The target is the Sporulation initiation factor Spo0A C-terminal domain-containing protein, or possibly one domain of it. Its site is a mostly helical surface, with a patch of methionine, isoleucine and aromatic side chains bordered by charged residues.

Target sequence: MSMMSIYQKIAEAHGVSAEEVKKDMQAAIDHAYKSKHKSGIEKAYLNSVPRKGEIPTPEEFIVYAVRQMKKDS

Starting nanobody (VHH): EVQLVESGGGVVQPGGSLRLSCVASRIDSSNDVMAWYRQTPGNQRDWLATILFEVVKMYADSVKGRFTVSRDNAKNTVYLQMNSLRPEDTALYYCRDILRDYWGQGTLVTVSS

Numbering runs sequentially along each chain and follows no antibody scheme. All structures and binding effects here come from computation, not measurement.

At the start, the binder's CDR2 covered target I10, M25, F61 and I62, its CDR3 reached target E42 and Y45, and its framework met target M69. Each round mutated the parent, meaning the best design so far.

## Round 1: D28S, M58A, R100H

Binder D28 in CDR1 sat near the like-charged target E42, and M58 in CDR2 touched target V66 and M69. R100 in CDR3 formed a salt bridge with target E42 and leaned on Y45. Mutating all three gave a large predicted loss. The binder could not be placed reliably, so perhaps the cost of losing those contacts outweighed any relief of charge repulsion.

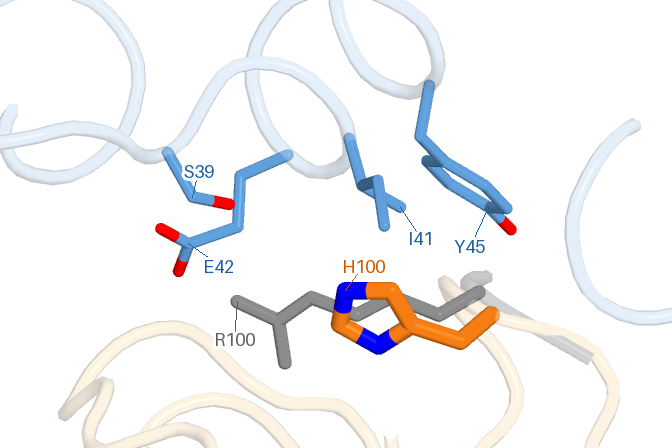
R100H beside target I41, E42 and Y45, with the old side chain gray, the new one orange and target residues blue. Throughout, dashed lines are the polar contacts of just the one model drawn; a bond that most other predictions lack is treated as absent in the text.

## Round 2: K57P

K57 in the binder's CDR2 rested against target H14. Proline was predicted to impair binding severely, and no dependable pose emerged. Proline restricts the backbone and lacks an amide hydrogen, which may not have suited this parent's loop.

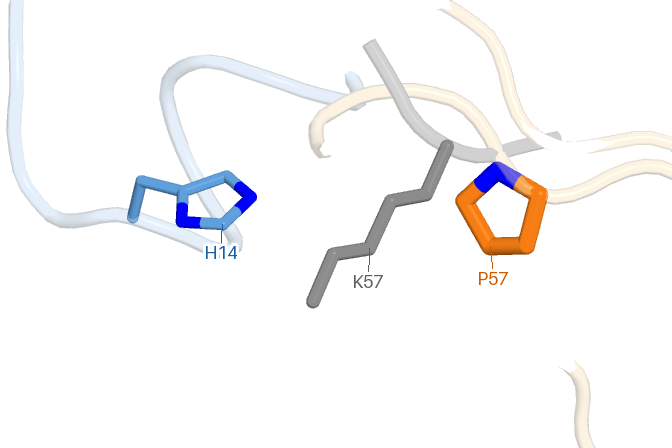
K57P beside target H14.

## Round 3: N31G, V55I, I98T

Binder N31 in CDR1 had no steady contact. V55 in CDR2 touched target D24 and M25 and made a backbone hydrogen bond to H14, while I98 in CDR3 lay against target Q68 and M69. The variant came out far behind in the prediction. Its placement was too uncertain to show which mutation was responsible.

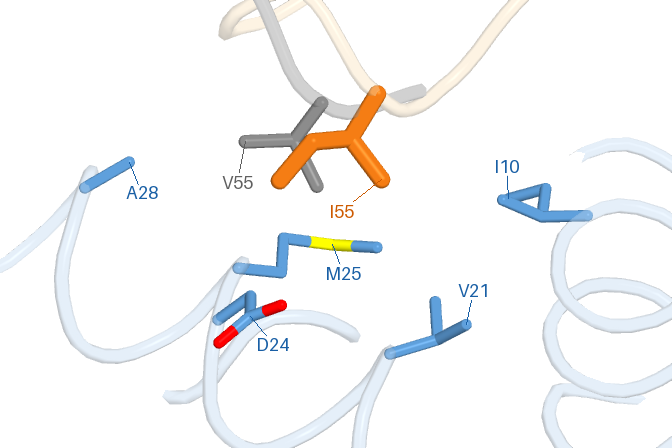
V55I among target V21, D24 and M25.

## Round 4: I98T

On its own, I98T put a smaller, more polar side chain where isoleucine had met target Q68 and M69. Predicted binding was much weaker, with no well-defined complex. The starting arrangement probably relied on that nonpolar contact.

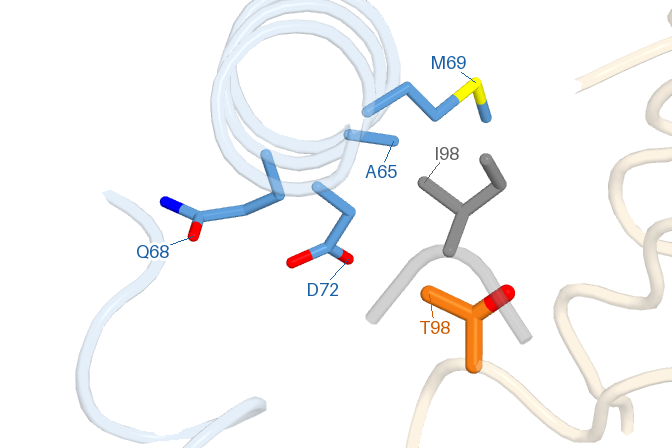
I98T near target A65, Q68, M69 and D72.

## Round 5: F53P, V55N, R100K

F53 in the binder's CDR2 nestled among target M25, A28, I29 and F61. V55 adjoined target D24 and M25, and R100 engaged target E42 and Y45. The combination was predicted to be strongly deleterious and yielded no trustworthy pose. Removing an aromatic ring from the hydrophobic patch is a plausible cause, though it was not isolated.

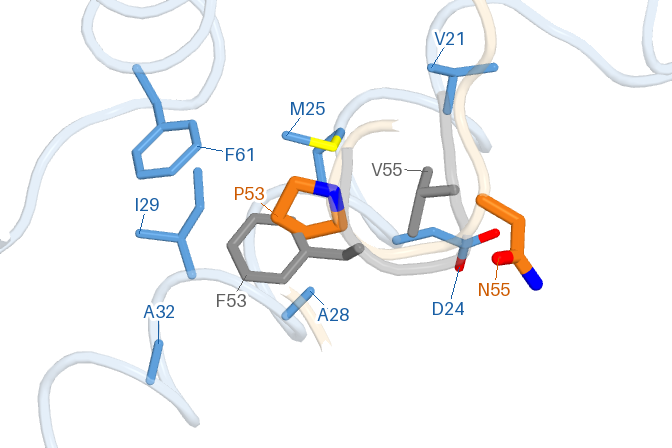
F53P and V55N laid onto the parent's pose, near target D24, M25, I29 and F61.

## Round 6: T50A, R100K

T50 in the binder's CDR2 touched target M69, and R100 paired with target E42 beside Y45. The mutations brought a predicted gain, and both were carried forward.

A50 still met target M69, and K100 kept target Y45 but lost the salt bridge. Binder K57 traded its packing against target H14 for a backbone hydrogen bond. Alanine may suit the nonpolar methionine better than threonine, but neither mutation was tested alone.

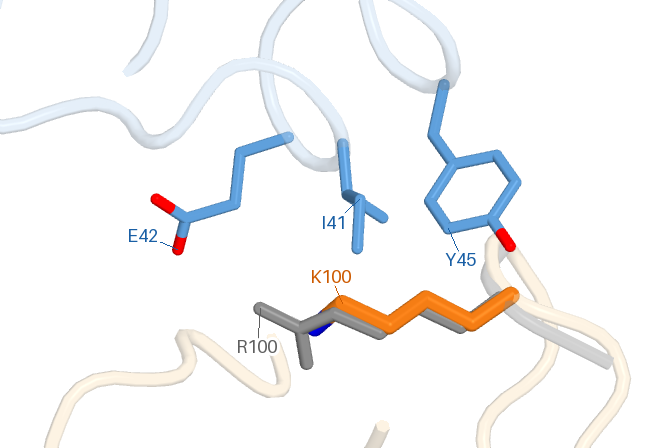
R100K beside target I41, E42 and Y45.

## Round 7: I98T

Binder I98, still against target Q68 and M69, was again changed to threonine, now alongside A50 and K100. The variant came out ahead in the prediction and became the parent.

The pose shifted, bringing T98 to target Y45. Binder N31, V33 and W47 gained contacts with target H31, M69 and K70, respectively. Binder K57 and R96 lost their hydrogen bonds to the target, and L99 left target F61. The contrast with round 4 suggests that the intervening mutations opened an arrangement in which threonine fitted.

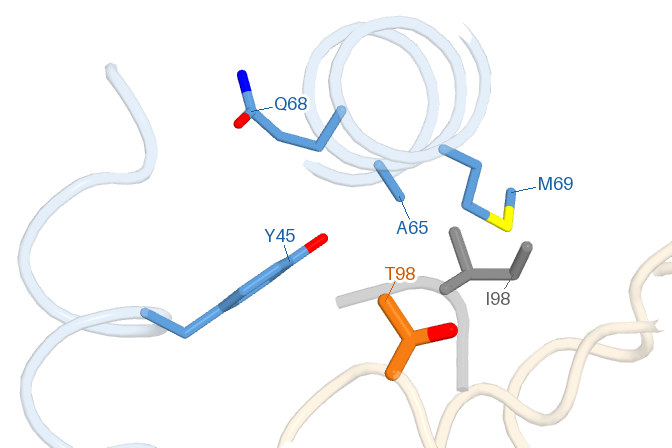
I98T with target Y45, A65, Q68 and M69.

## Round 8: L99V

L99 in the binder's CDR3 now lay against target Y45 and L46. Shortening it to valine produced a large predicted loss.

V99 touched target E42 and Y45 but not L46. Binder D32 came near the like-charged target E42, N31 lost target H31 and A32, and L52 lost target M25. Leucine's extra reach likely helped seat the whole binder.

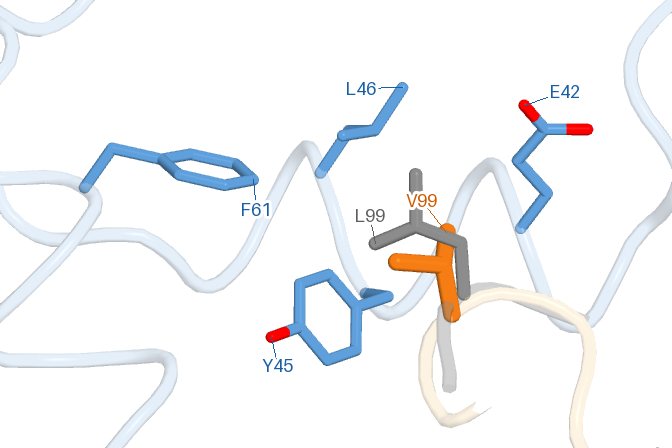
L99V among target E42, Y45, L46 and F61.

## Round 9: A50L, F53P, D101N

Binder A50 touched target M69, F53's hydrophobic niche now included target A32, and D101 in CDR3 grazed target I41. Predicted binding was far weaker, and the binder found no reliable position. Crowding at position 50 or loss of the ring at 53 could each have contributed.

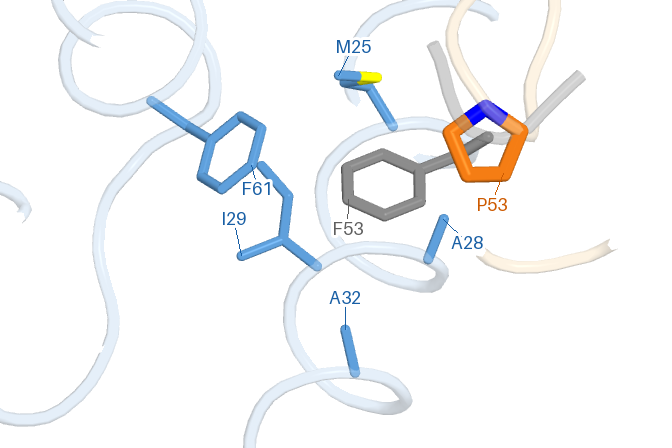
F53P laid onto the parent's pose, among target M25, A28, I29, A32 and F61.

## Round 10: E54G, V55I, K57P

In the binder's CDR2, E54 had no stable partner, V55 touched target D24 and M25, and K57 only brushed target I10. Together the mutations were predicted to improve binding, and all three entered the parent.

G54 remained without steady contact, I55 kept valine's partners, and P57 settled against target I10. Binder W47 gained target V66, M58 gained target I62, and K100 formed a salt bridge with target E42, while N31 loosened from target H31 and A32. Unlike in round 2, position 57 faced a nonpolar isoleucine, which may explain why proline was tolerated. The gain cannot be assigned to any one mutation.

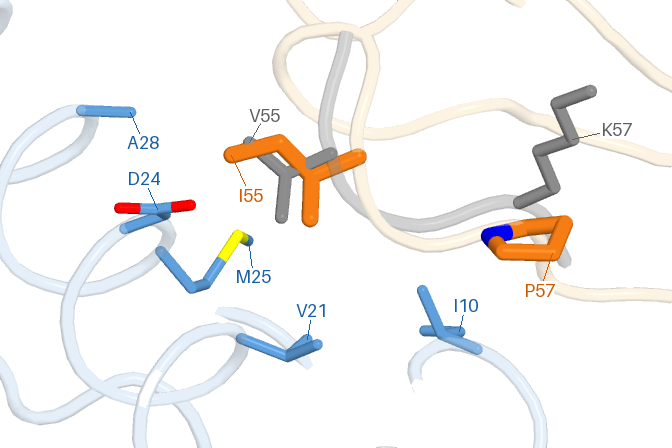
V55I and K57P near target I10, D24 and M25.

## Round 11: V56P

V56 in the binder's CDR2 contacted target I10 and M25. Proline here was predicted to be highly deleterious, leaving the binding mode unresolved. Its backbone constraint may have distorted the loop, especially directly before P57.

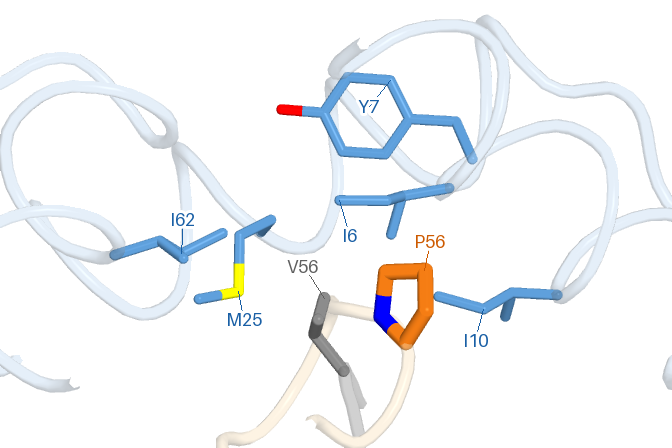
V56P laid onto the parent's pose, near target I6, Y7, I10, M25 and I62.

## Round 12: I55L, R96Y

Binder I55 lay against target D24 and M25, and R96 in CDR3 now formed a salt bridge with target D72. The pair fell far behind the parent in the prediction.

L55 kept the same partners, but Y96 found no steady contact. Binder V33 lost target M69, and framework Y37 lost its hydrogen bond to that residue's backbone. The missing salt bridge is the likelier cause, although the leucine may have contributed.

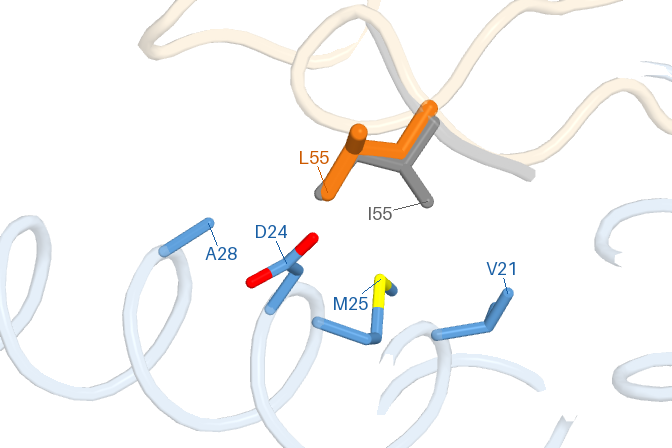
I55L beside target V21, D24, M25 and A28.

## Round 13: V56I

This mutation added a carbon to binder V56, which touched target I10 and M25. It was predicted to be about neutral and was not kept. I56 additionally reached target I6, Y7 and I62, so there appeared to be room, but the contacts do not explain why no benefit followed.

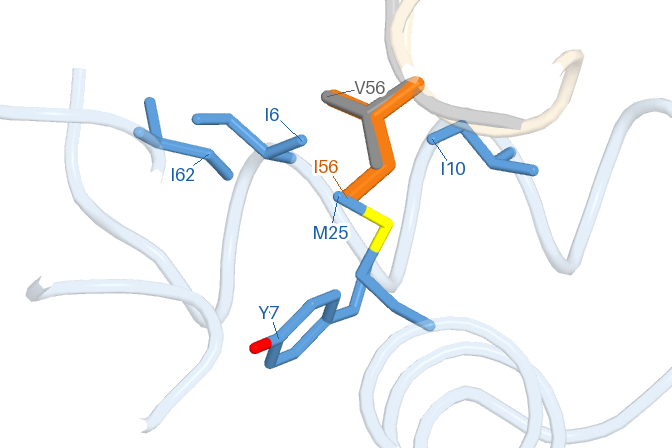
V56I among target I6, Y7, I10, M25 and I62.

## Round 14: L52S, P57I

L52 in the binder's CDR2 sat against target M25, F61 and I62, and P57 against target I10. The result was a large predicted loss, with no credible placement. A small polar serine probably suited the center of the hydrophobic patch poorly, though replacing proline may also have mattered.

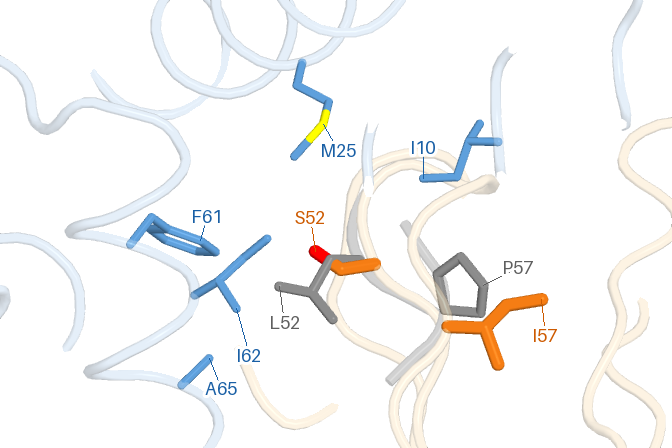
L52S and P57I near target I10, M25, F61 and I62.

## Round 15: N31H, F53M, M58W

Binder N31 skimmed target H31, F53 occupied its niche around target I29, and M58 touched target I62 and V66. Predicted binding was weaker.

The new histidine made no steady contact. M53 lost target A32 but reached I62, and W58 added target I6. Binder L52 lost target M25 and F61, W47 lost target V66, and D32 approached target E42. The new side chains may have gained contacts at their neighbors' expense.

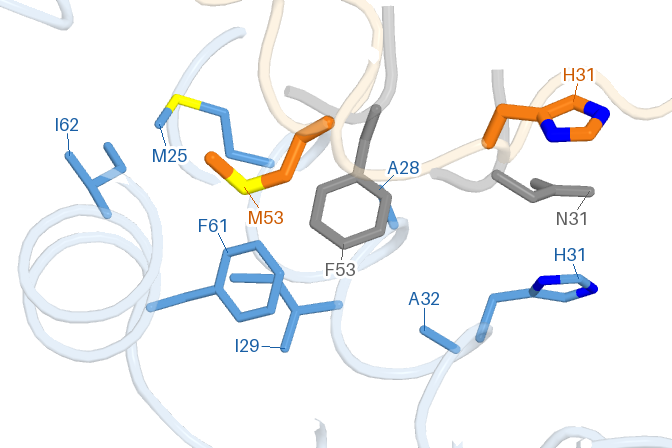
F53M and N31H with target M25, I29, H31, A32 and F61.

## Round 16: V33Q, F53Y, R96Y

V33 in the binder's CDR1 touched target F61 and M69, F53 reached into the patch at target M25 and I29, and R96 paired with target D72. These mutations were predicted to impair binding greatly.

Q33 kept its partners and added a hydrogen bond to target Y45. However, Y53 lost target M25 and I29, Y96 only grazed target D72, and binder T98 and L99 lost target Y45 and L46, respectively. A hydroxyl in a nonpolar niche and the broken salt bridge are both plausible causes.

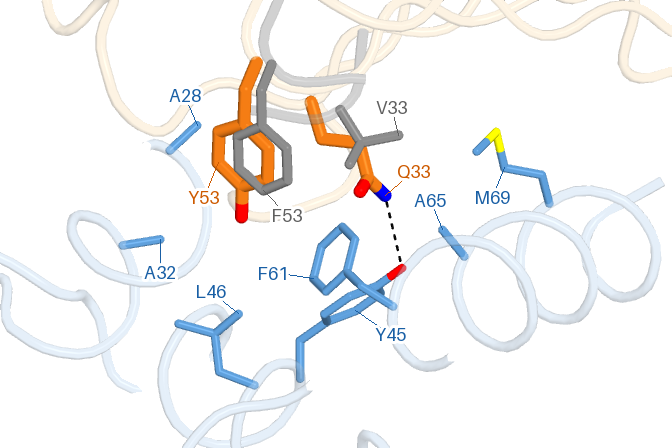
F53Y and V33Q near target A28, A32, Y45, F61 and M69.

## The resulting design

The best design came from round 10 and carried T50A, E54G, V55I, K57P, I98T and R100K. Its interface was modelled with confidence, and its predicted binding was much stronger than the starting nanobody's.

Final sequence: EVQLVESGGGVVQPGGSLRLSCVASRIDSSNDVMAWYRQTPGNQRDWLAAILFGIVPMYADSVKGRFTVSRDNAKNTVYLQMNSLRPEDTALYYCRDTLKDYWGQGTLVTVSS

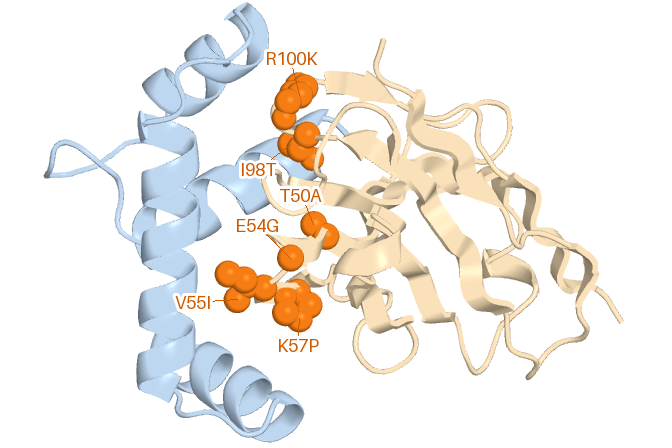
The whole final complex, with the target pale blue, the binder pale orange and side chains that differ from the start as orange spheres.

## What this target wants

The predictions favored a hydrophobic CDR2. Binder L52 and F53 covered the patch around target M25 and F61, flanked by I55, valine or isoleucine at 56, and M58. Target M69 was surrounded by the binder's small A50, nonpolar V33 and aromatic W47, with Y37 hydrogen-bonded to its backbone.

In CDR3, they favored T98 against target Y45, a leucine at 99 long enough to reach target L46, and positive side chains at 96 and 100 facing target D72 and E42.

They disfavored proline at 56 and valine at 99, each tested alone, and every combination that replaced L52, F53 or R96. Added contacts did not guarantee a predicted gain. I98T and K57P were each large predicted losses in the starting design, yet both appeared in the best one, so a mutation can deserve another look once its surroundings have changed.